# A Nanobody Against a Sigma-70 Subunit: Worked Variants

The target is an RNA polymerase sigma-70 subunit from an unclassified Streptomyces, possibly one domain of it. Sigma factors guide bacterial RNA polymerase to promoters. The binder is a nanobody, a single antibody domain that meets its target through three loops, CDR1, CDR2 and CDR3. Residues are numbered sequentially along each chain shown, not by an antibody scheme.

Target sequence: MATGDDDGLLAVLDPDVMARSGAAVTTGAAAVARGASSYAHLAAAARPALVDGATGLVVLVDGRVERALAFTFVGGGRIALIDVTSDPGRLSQLNVTLPWFRN

Starting binder sequence: QVQLQESGGGLVQAGSSLRLACAATGSIKNINEMGWYRQAPGKQRGMVAIINSVGDTKYADSVKGRFTISRDNAKNTVYLQMNSLKPEDTATYYCHALKLGYGRGSKGSQDYWGQGTQVTVSS

Structure prediction before any mutation:
């Protein structure tokens, strides 16, 4: 992510946003934004996607979904919940919808 | 793991229409693209029409305006409506599906093919 991406992410997160990854939960926009910054190296592989019908992102490497984020929104279009899936068994159970990703 | 079954081929006269169907069964979760390719004797298999999971389509120039691809997600089936058929459309038509891979250690995306259905267009 470019310099200042934390400020942009804070603008779209609800102040009480939760990010869930398995049993781990991070609460609050600042804490969620700091956690997201540690994954900035994956931004080039991130693709918009529907994840079980929800607006989200996937990290796609050589046609493999290696991480999926599903967003839940509250009023005003702010993100209130981010469900993160990275376990291969759980990933294989998701329905992921992408536009063209090969060619 | 994914089985693709084509139907609807046959022998028709030039100017006629045919509708091909391809039903996908098995491990069909996260098939992200389906479509039709064709191969005439002595030629390489070529794309005819493809549709992705968001409904966008692509067509070979030779079939634009005559062929229409569509998808019924409830039935996991894609269709190819072929109008104004010409002798040069004669080929074996193969259904194709592109499935995403999952997690590190798996294969990447996987291609699946049907056994093909013959379309023969006489002049």
């Amino acid at each position: 992510m470019a310099t200042g991406d934390d400020d942009g992410l804070l603008a779209v997160l609800d102040p009480d946003v939760m990010a869930r990854s398995g049993a781990a939960v991070t609460t609050g926009a600042a804490a969620v934004a700091r956690g997201a910054s540690s994954y900035a190296h994956l931004a080039a592989a991130a693709r918009p996607a529907l994840v079980d019908g929800a607006t989200g992102l996937v990290v796609l490497v050589d046609g493999r979904v290696e991480r999926a984020l599903a967003f839940t929104f509250v009023g005003g279009g702010r993100i209130a919940l981010i469900d993160v899936t990275s376990d291969p068994g759980r990933l294989s159970q998701l329905n992921v919808t992408l536009p063209w990703f090969r060619n | 793991q994914v089985q693709l079954q084509e139907s609807g081929g046959g022998l028709v006269q030039a100017g006629s229409s045919l509708r091909l169907a391809c039903a996908a069964t098995g491990s069909i979760k996260n098939i992200n693209e389906m479509g039709w390719y064709r191969q005439a004797p002595g030629k390489q298999r070529g794309m005819v029409a493809i549709i992705n999971s968001v409904g966008d389509t692509k067509y070979a120039d030779s079939v634009k305006g005559r062929f229409t691809i569509s998808r019924d997600n409830a039935k996991n089936t894609v269709y190819l409506q072929m109008n104004s058929l010409k002798p040069e459309d004669t080929a074996t038509y193969y259904c194709h599906a592109l499935k995403l891979g999952y997690g590190r250690g798996s294969k990447g995306s996987q291609d699946y093919w049907g056994q093909g259905t013959q379309v023969t267009v006489s002049s």

Every structure and every effect described here is computed from the modelled interface; none is measured in an experiment.

In the starting model, CDR1 lies along the target loop from Gln93 to Pro99. The side chains of binder Lys29, Asn30 and Asn32 hydrogen-bond to backbone there. CDR2 gathers around target Trp100, with binder Ile50, Asn52, Asp56 and Lys58 all touching it. CDR3 does the most varied work. Its Leu100 sits among target Val65, Val96, Leu98 and Phe101, while Tyr102 rests against Val65, Leu91 and Ser92. Binder Gly101 and Gly103 pair backbone to backbone with the target strand around Val65, and Asp111 forms a salt bridge with target Arg102.

Each variant below is compared with the baseline, the best design so far. The baseline changes only when a variant is predicted to beat it.

## Variant 1: p.Asn30Leu/Ile50Phe/Leu100Val

What happens when CDR1 loses a polar side chain, CDR2 gains an aromatic ring and CDR3 Leu100 becomes shorter, all at once?

Result: This triple variant is predicted to impair binding, so the baseline stays. In the baseline, Asn30 hydrogen-bonds to the backbone of target Leu94 and Val96, Ile50 touches Trp100, and Leu100 fills a greasy patch. The variant's modelled pose is too uncertain to read new contacts. Leucine cannot make the side-chain hydrogen bonds of Asn30, which may contribute, but the three mutations cannot be separated.

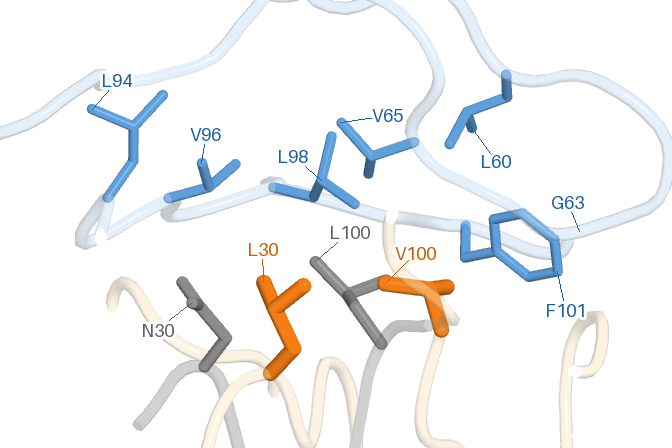
Close-up of p.Leu100Val and p.Asn30Leu, old side chains gray and new ones orange, with target Leu60, Gly63, Val65, Leu94, Val96, Leu98 and Phe101 in blue. Only one of the repeated predictions is pictured each time, with dashes for its possible hydrogen bonds; the text counts only contacts that most of the models share.

## Variant 2: p.Leu98Phe

Binder Leu98, in CDR3, lies against target Phe101 and Arg102. Does a larger aromatic side chain serve better there?

Result: Predicted affinity decreases, and Leu98 is kept. The variant has no reliable pose, so its contacts cannot be compared. Both residues are hydrophobic, so loss of greasy character is not the issue; the extra bulk of phenylalanine may simply fit poorly in this baseline.

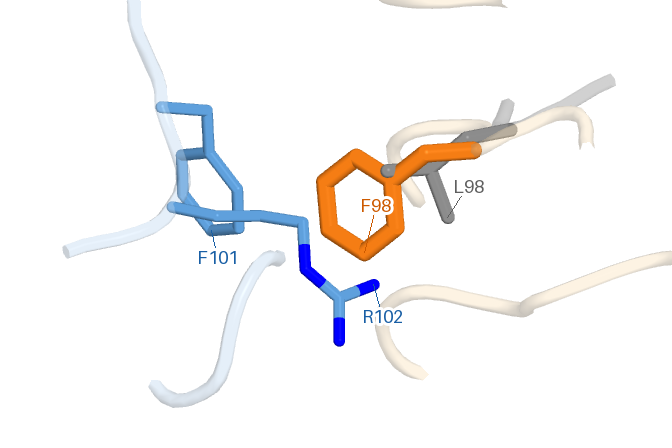
Close-up of p.Leu98Phe with target Phe101 and Arg102.

## Variant 3: p.Lys29His

Lys29 sits in CDR1 beside target Gln93, Leu94 and Asn95. Can a histidine stand in for it?

Result: The mutation is predicted to be tolerated, with affinity about the same, and the baseline is unchanged. The lysine side chain hydrogen-bonds to the backbone of Gln93; histidine bonds instead to the backbone of Ser92 and Leu94 and still touches Asn95. One set of polar contacts replaces another, which plausibly explains the even outcome.

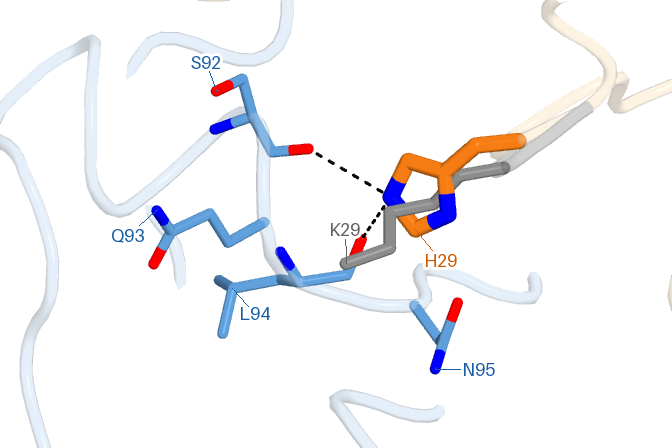
Close-up of p.Lys29His with target Ser92, Gln93, Leu94 and Asn95.

## Variant 4: p.Glu33Asn/Asn52Thr/Tyr102Pro

Glu33 and Asn52 both touch target Trp100, and Asn52 also reaches Pro99. Tyr102 covers Val65, Leu91 and Ser92. What follows from changing all three?

Result: The combination is computed to be unfavorable and is not carried forward. Its pose is uncertain, so no replacement contacts can be described. Proline lacks the aromatic ring that Tyr102 lays on the target, a likely loss, though the share owed to each mutation is unknown.

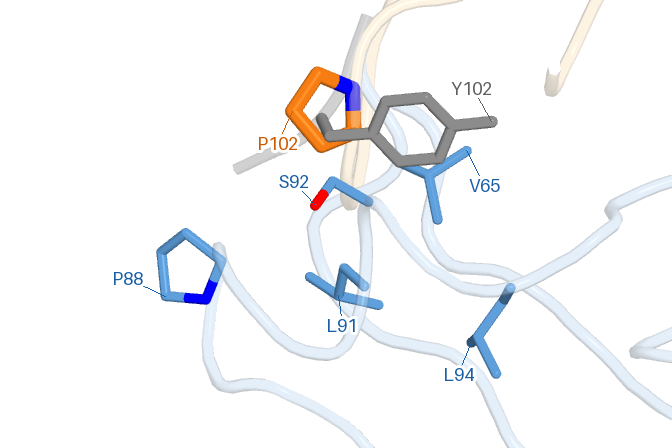
Close-up of p.Tyr102Pro, the variant laid onto the earlier design's pose, with target Val65, Pro88, Leu91, Ser92 and Leu94.

## Variant 5: p.Leu98Asp/Arg104Lys/Ser109Gln

Three CDR3 positions change here: hydrophobic Leu98 turns acidic, Arg104 keeps its charge as lysine, and Ser109 grows into glutamine. Is the loop better for it?

Result: These mutations together are predicted to be damaging, and the baseline holds. Before the change, Leu98 touches Phe101 and Arg102, Arg104 only grazes Arg64 and Glu66, and Ser109 pairs through its backbone with Gly63 while also bonding to Arg102. The new pose cannot be trusted in detail. A charged aspartate is probably a poor partner for Phe101, but the variant does not isolate that effect.

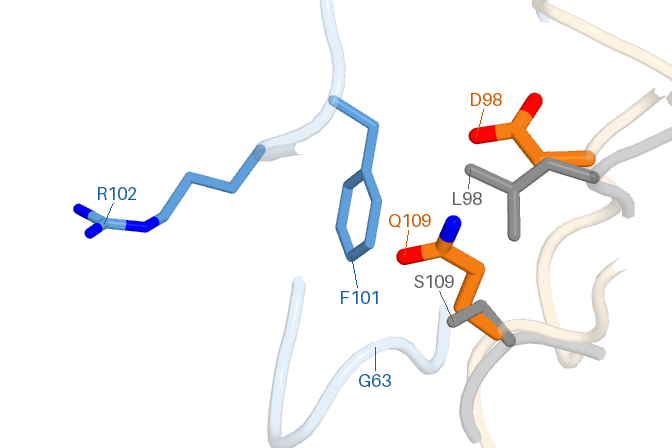
Close-up of p.Ser109Gln and p.Leu98Asp with target Gly63, Phe101 and Arg102.

## Variant 6: p.Asp56Thr/Thr57Ser/Leu100Val

Asp56 and Thr57 are CDR2 neighbors near target Trp100; Leu100 is the CDR3 residue in the hydrophobic patch. How does the trio fare?

Result: Predicted affinity decreases, leaving the baseline as it was. Asp56 makes real contact with Trp100, Thr57 hardly any, and Leu100 meets Val65, Val96, Leu98 and Phe101. The variant's contacts are not resolved with confidence. Valine is smaller than leucine and may fill the patch less well, a reading that also suits variant 1, but neither test changes Leu100 alone.

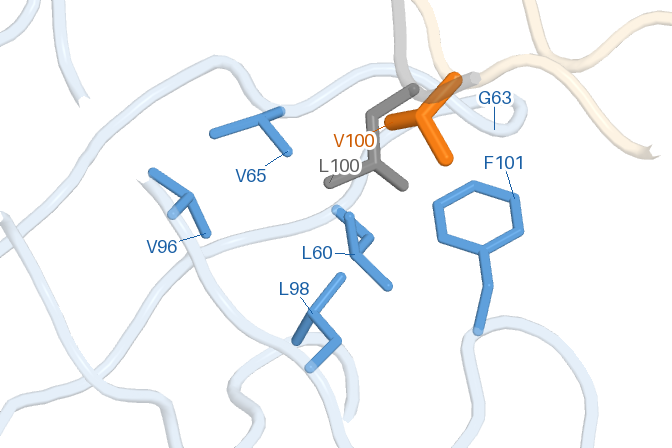
Close-up of p.Leu100Val with target Leu60, Gly63, Val65, Val96, Leu98 and Phe101.

## Variant 7: p.Gly101Met

Gly101 has no side chain and pairs through its backbone with target Gly63 and Val65. Is there room for methionine?

Result: Predicted affinity stays about the same, so glycine remains. Met101 keeps the backbone pairing with Val65, loses the one with Gly63, and touches Arg64. Elsewhere, Ser106 and Gln110 gain hydrogen bonds to the target while Lys29 and Asn30 lose contacts in CDR1. These gains and losses appear roughly to cancel.

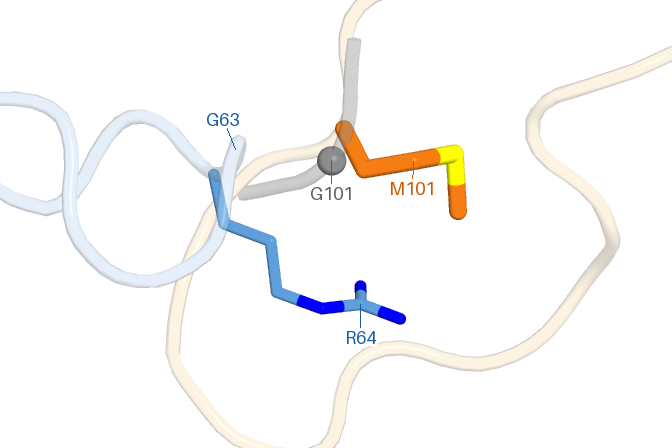
Close-up of p.Gly101Met with target Gly63 and Arg64.

## Variant 8: p.Gly103Phe

Gly103 also pairs through its backbone with target Val65, and it offers no side chain. What does a large aromatic one do here?

Result: The mutation is predicted to improve binding and joins the baseline. Phe103 keeps the backbone pairing with Val65 and adds contact with Glu66. Gln110 now bonds to the backbone of Gly63 and touches Arg64, although Gly101 loses its pairing with Gly63. The likely benefit is added side-chain surface without loss of the strand pairing at this position.

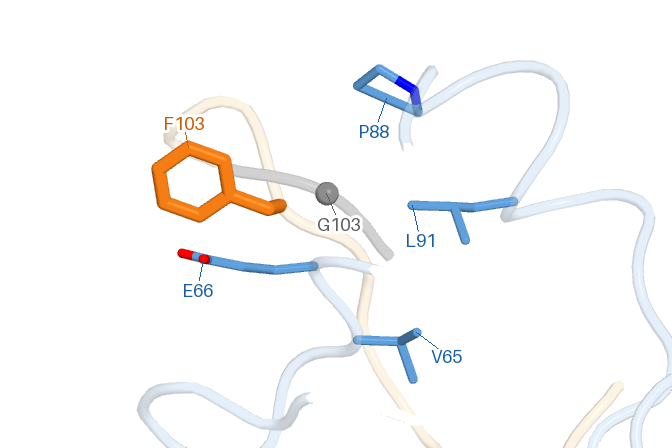
Close-up of p.Gly103Phe with target Val65, Glu66, Pro88 and Leu91.

## Variant 9: p.Gln110Lys

In the new baseline, the Gln110 side chain hydrogen-bonds to the backbone of target Gly63 and lies against Arg64. Would lysine do the same job?

Result: The exchange is computed to be unfavorable, and Gln110 stays. Lys110 holds no lasting contact with the target, and Phe103 loses both its pairing with Val65 and its contact with Glu66. Some contacts return at Asn32, Ser53 and Gly101. Placing a positive charge near positively charged Arg64 is a plausible cause.

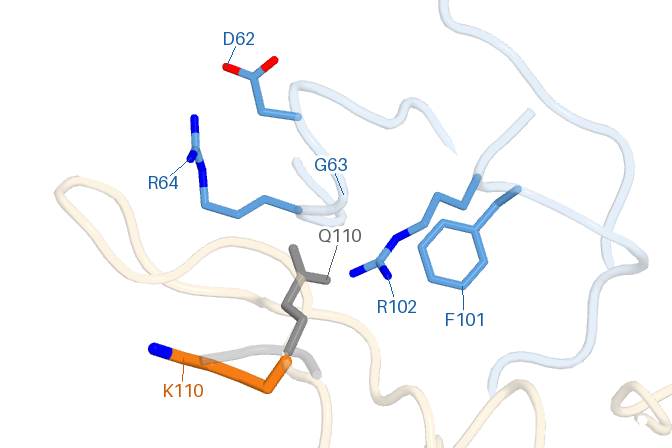
Close-up of p.Gln110Lys with target Asp62, Gly63, Arg64, Phe101 and Arg102.

## Variant 10: p.Asn32Gln

Asn32, in CDR1, hydrogen-bonds through its side chain to the backbone of target Pro99 and touches Phe101. Does one more carbon in the same kind of side chain matter?

Result: Yes: it is predicted to be advantageous, and Gln32 joins Phe103 in the baseline. The glutamine bonds to the backbone of Val96 and Leu98 instead of Pro99, and it touches Leu98 as well as Phe101. Ser53 loses its hydrogen bond to the Leu98 backbone in exchange. The longer amide probably reaches more of the loop while staying polar.

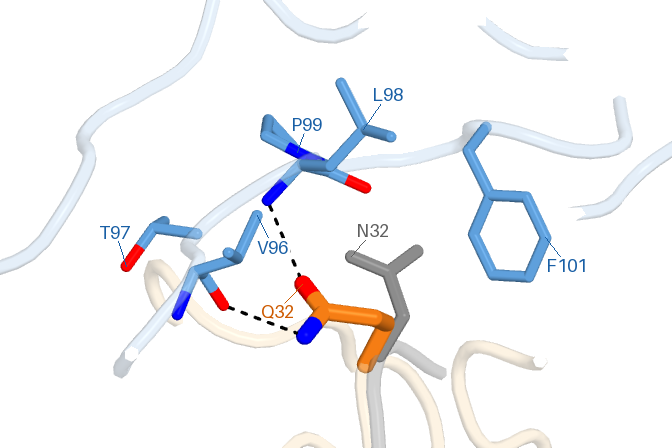
Close-up of p.Asn32Gln with target Val96, Thr97, Leu98, Pro99 and Phe101.

## Variant 11: p.Lys107Gln

Lys107 lies in CDR3 with only a glancing contact to target Arg64. Does removing its charge change anything?

Result: Binding is predicted to be essentially unaffected, and the baseline keeps its lysine. Gln107 has no lasting contact with the target. Since Lys107 contributes so little to begin with, a neutral outcome is unsurprising.

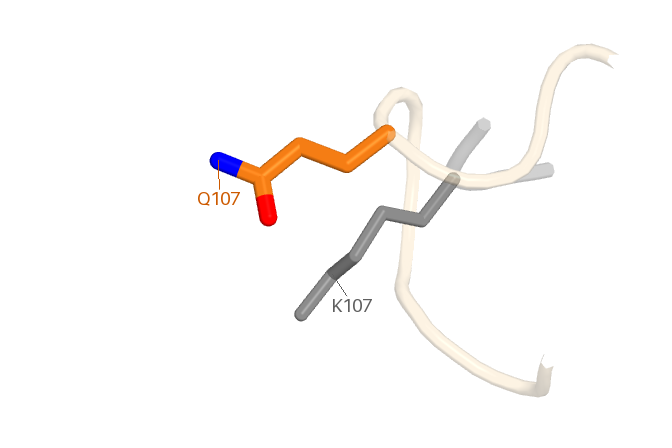
Close-up of p.Lys107Gln, with no target residue close enough to be drawn.

## Variant 12: p.Ser53Ala

Ser53, in CDR2, now makes only light contact with target Thr97, Leu98 and Pro99. Can its hydroxyl be dropped?

Result: In this baseline the mutation is predicted to be strongly damaging, and serine is retained. Ala53 still lies lightly near Thr97 and Leu98, losing only the slight contact with Pro99. So small a difference does not account for so large a predicted loss, and the cause remains open.

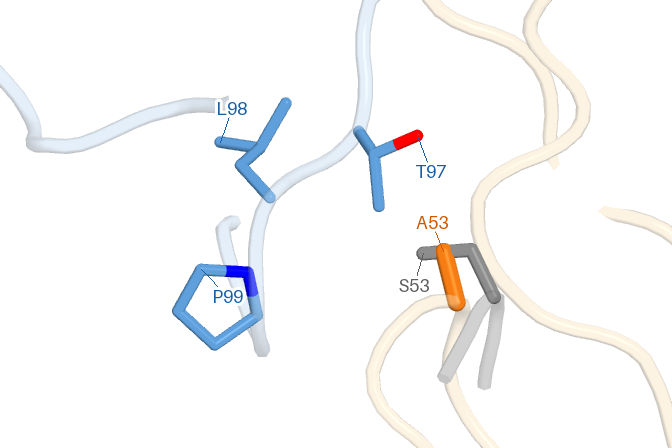
Close-up of p.Ser53Ala with target Thr97, Leu98 and Pro99.

## Variant 13: p.Glu33Gln/Ser53Ala/Leu98Phe

Two of these mutations have already been tried alone, in earlier baselines. What happens when they arrive together with a neutral side chain at position 33?

Result: Predicted affinity increases, and all three mutations enter the baseline beside Gln32 and Phe103. Glu33 had touched Trp100; Gln33 touches Phe101 and hydrogen-bonds through its side chain to the backbone of Arg102. Phe98 meets target Leu98 and Arg102, and Asn52 gains a hydrogen bond to the Trp100 backbone. Some CDR1 contacts from Lys29 and Asn30 disappear. The new polar contact of Gln33 may help, but the gain belongs to the set, not to any one member.

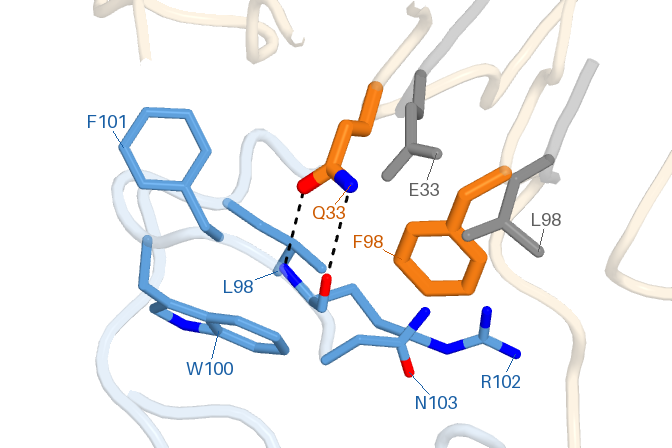
Close-up of p.Glu33Gln and p.Leu98Phe with target Leu98, Trp100, Phe101, Arg102 and Asn103.

## Variant 14: p.Gly101Val

Methionine at position 101 was neutral in the starting design. How does a branched valine behave in the present baseline?

Result: Valine is predicted to impair binding, so Gly101 persists. Val101 retains the backbone pairing with target Val65 and gains contact with Arg64. Around it, however, Phe103 loses its contact with Arg64, Arg104 its contact with Glu66, and Gly108 its backbone hydrogen bond to Arg64. Valine's bulk may disturb these neighbors.

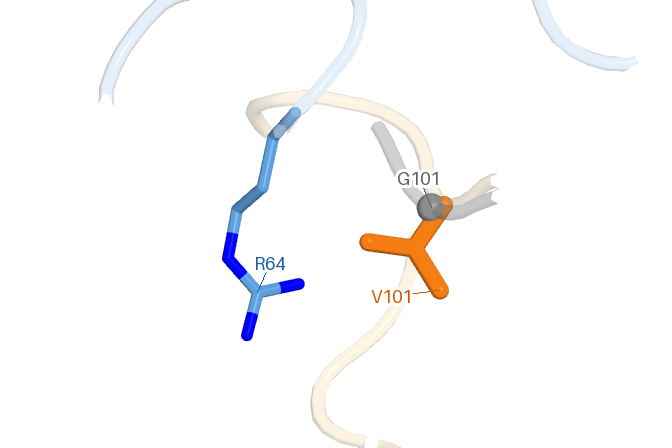
Close-up of p.Gly101Val with target Arg64.

## Variant 15: p.Ser109Arg

Ser109 no longer holds a lasting contact with the target in this baseline. Is it therefore free to become arginine?

Result: No; predicted affinity decreases, and the serine stays. Arg109 makes no lasting contact either. The visible changes are elsewhere: Phe103 loses Val61, Arg64 and its pairing with Val65, while gaining Pro88. An added positive charge near target Arg64 and Arg102 could be unwelcome, but the contacts do not show this directly.

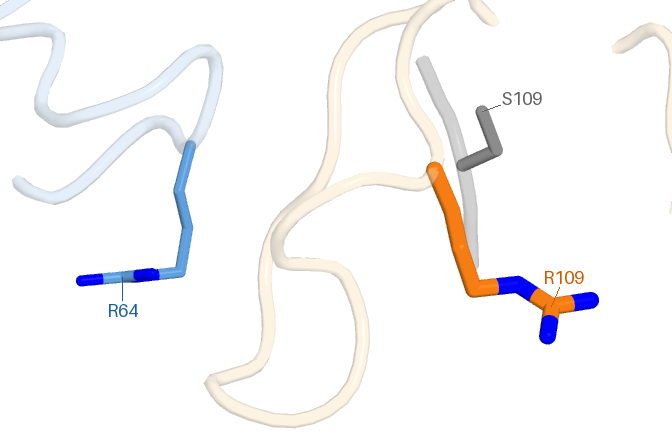
Close-up of p.Ser109Arg with target Arg64.

## Variant 16: p.Gln32Ile/Phe98Glu/Tyr102Val

Gln32 bonds to target backbone, Phe98 touches target Leu98 and Arg102, and Tyr102 covers Val65, Leu91 and Ser92. What if all three change character?

Result: The triple variant is predicted to be severely damaging and is set aside. Its pose is not dependable, so new contacts go undescribed. Isoleucine cannot supply the side-chain hydrogen bonds of Gln32, one probable cost among several that this variant leaves entangled.

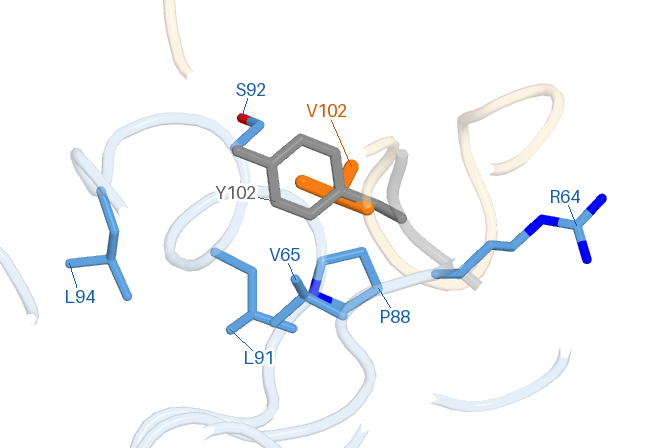
Close-up of p.Tyr102Val with target Arg64, Val65, Pro88, Leu91, Ser92 and Leu94.

## Variant 17: p.Gln33Ala

Gln33 touches target Phe101 and hydrogen-bonds to the Arg102 backbone. How much rests on that side chain?

Result: A great deal, it seems: predicted affinity decreases sharply, and Gln33 is kept. Ala33 has no lasting contact with the target. Asn52 also loses its hydrogen bond to the Trp100 backbone, and Phe98 its contact with Leu98, despite some new contacts from Phe103. Alanine is too short and nonpolar to replace the amide, which fits the large drop.

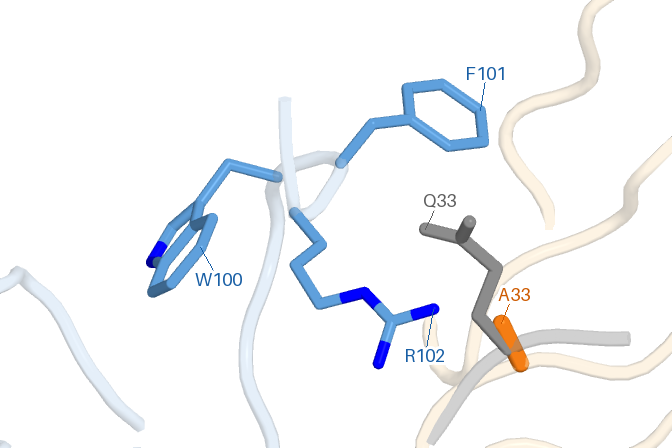
Close-up of p.Gln33Ala with target Trp100, Phe101 and Arg102.

## Variant 18: p.Asn30Trp/Tyr102His/Gly108Arg

Asn30 now only skims target Val96, Tyr102 remains well placed, and Gly108 hydrogen-bonds through its backbone to Arg64. Can a large ring in CDR1 pay for changes in CDR3?

Result: The set is computed to be highly unfavorable, and nothing is carried forward. Trp30 does gain contact with Val65, Leu91, Leu94 and Val96, plus a hydrogen bond to the Leu94 backbone. Yet His102 keeps only Ser92, Arg108 loses the bond to Arg64, and Phe103 loses its pairing with Val65. The smaller histidine ring probably covers less surface, though blame cannot be divided among the three.

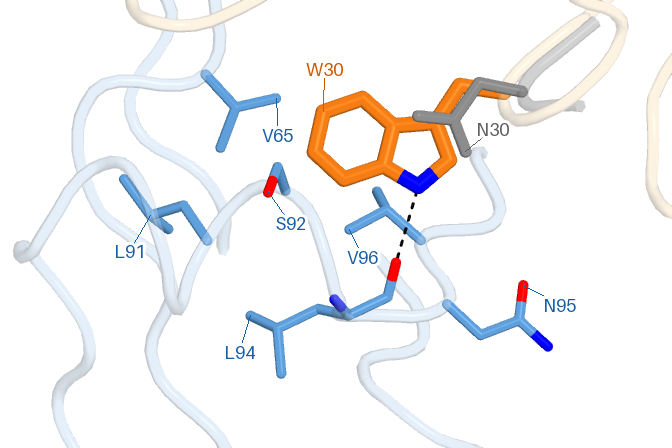
Close-up of p.Asn30Trp with target Val65, Leu91, Ser92, Leu94, Asn95 and Val96.

## Variant 19: p.Tyr102Gly

This variant changes Tyr102 alone, removing its whole side chain. Can the neighbors compensate?

Result: The mutation is predicted to impair binding severely, so the baseline stands. Gly102 merely skirts Arg64 and Val65. Phe103 shifts onto Leu91 and Ser92, and Arg104 pairs with the Val65 backbone, but Gly101 loses its own pairing there. Losing the aromatic surface of Tyr102 is the simplest explanation.

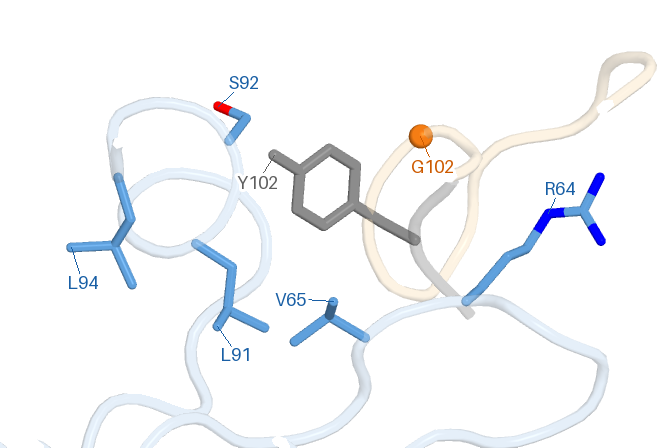
Close-up of p.Tyr102Gly with target Arg64, Val65, Leu91, Ser92 and Leu94.

## The overall best design

The best design is variant 13, carrying p.Asn32Gln/Glu33Gln/Ser53Ala/Leu98Phe/Gly103Phe relative to the start. Its predicted affinity is far higher than that of the starting design, and its modelled interface is confident.

Final binder sequence: QVQLQESGGGLVQAGSSLRLACAATGSIKNIQQMGWYRQAPGKQRGMVAIINAVGDTKYADSVKGRFTISRDNAKNTVYLQMNSLKPEDTATYYCHAFKLGYFRGSKGSQDYWGQGTQVTVSS

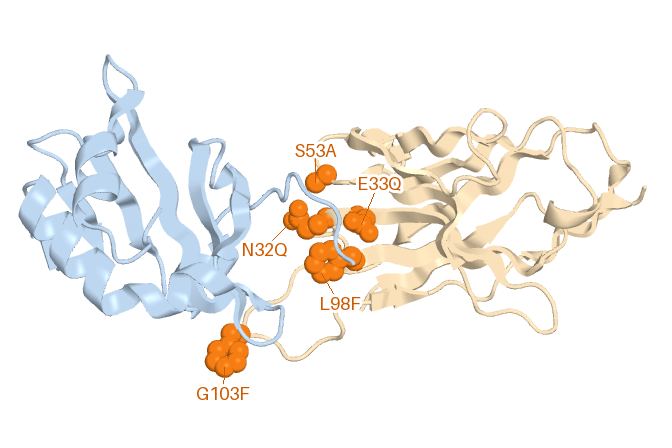
The whole final complex, target pale blue and binder pale orange, with the side chains that differ from the start, at positions 32, 33, 53, 98 and 103, as orange spheres.

## What this target wants from a binder

The predictions favor an aromatic side chain at binder position 102, against target Val65, Leu91 and Ser92. Removing it alone is very costly, and every other replacement tried there sits in a losing combination. They also favor phenylalanine at 103, which adds side-chain contact while its backbone still pairs with Val65. At 101, glycine is the safe choice: methionine is neutral in the starting design, but valine hurts in a later one.

In CDR1, long, neutral, polar side chains suit the target's exposed loop backbone. Glutamine at 32 outperforms asparagine, and glutamine at 33 is far better than alanine in the final design. The advantage of Gln33 over the original glutamate is less certain, because that exchange came with two others.

Leucine at 100 fits the patch formed by target Val65, Val96 and Leu98. Valine appears there only in losing combinations, so the preference is likely but not isolated. Gln110 is worth keeping beside Gly63 and Arg64, where lysine is unfavorable. Extra positive charge near target Arg64 and Arg102 is best avoided, as arginine at 109 also lowers predicted affinity. Asp111, never varied, keeps its salt bridge with Arg102 in the final model.

Positions 53 and 98 teach caution. Alanine at 53 and phenylalanine at 98 each lose alone, yet both belong to the winning set with Gln33. Their value seems to depend on the surrounding design, so a single failure does not rule a residue out. Acidic residues at 98 appear only in losing combinations and have little to recommend them. Finally, more contact is not always better: tryptophan at 30 gains several contacts within a variant that fares far worse. The predictions favor keeping the CDR3 contacts intact before seeking new ones elsewhere.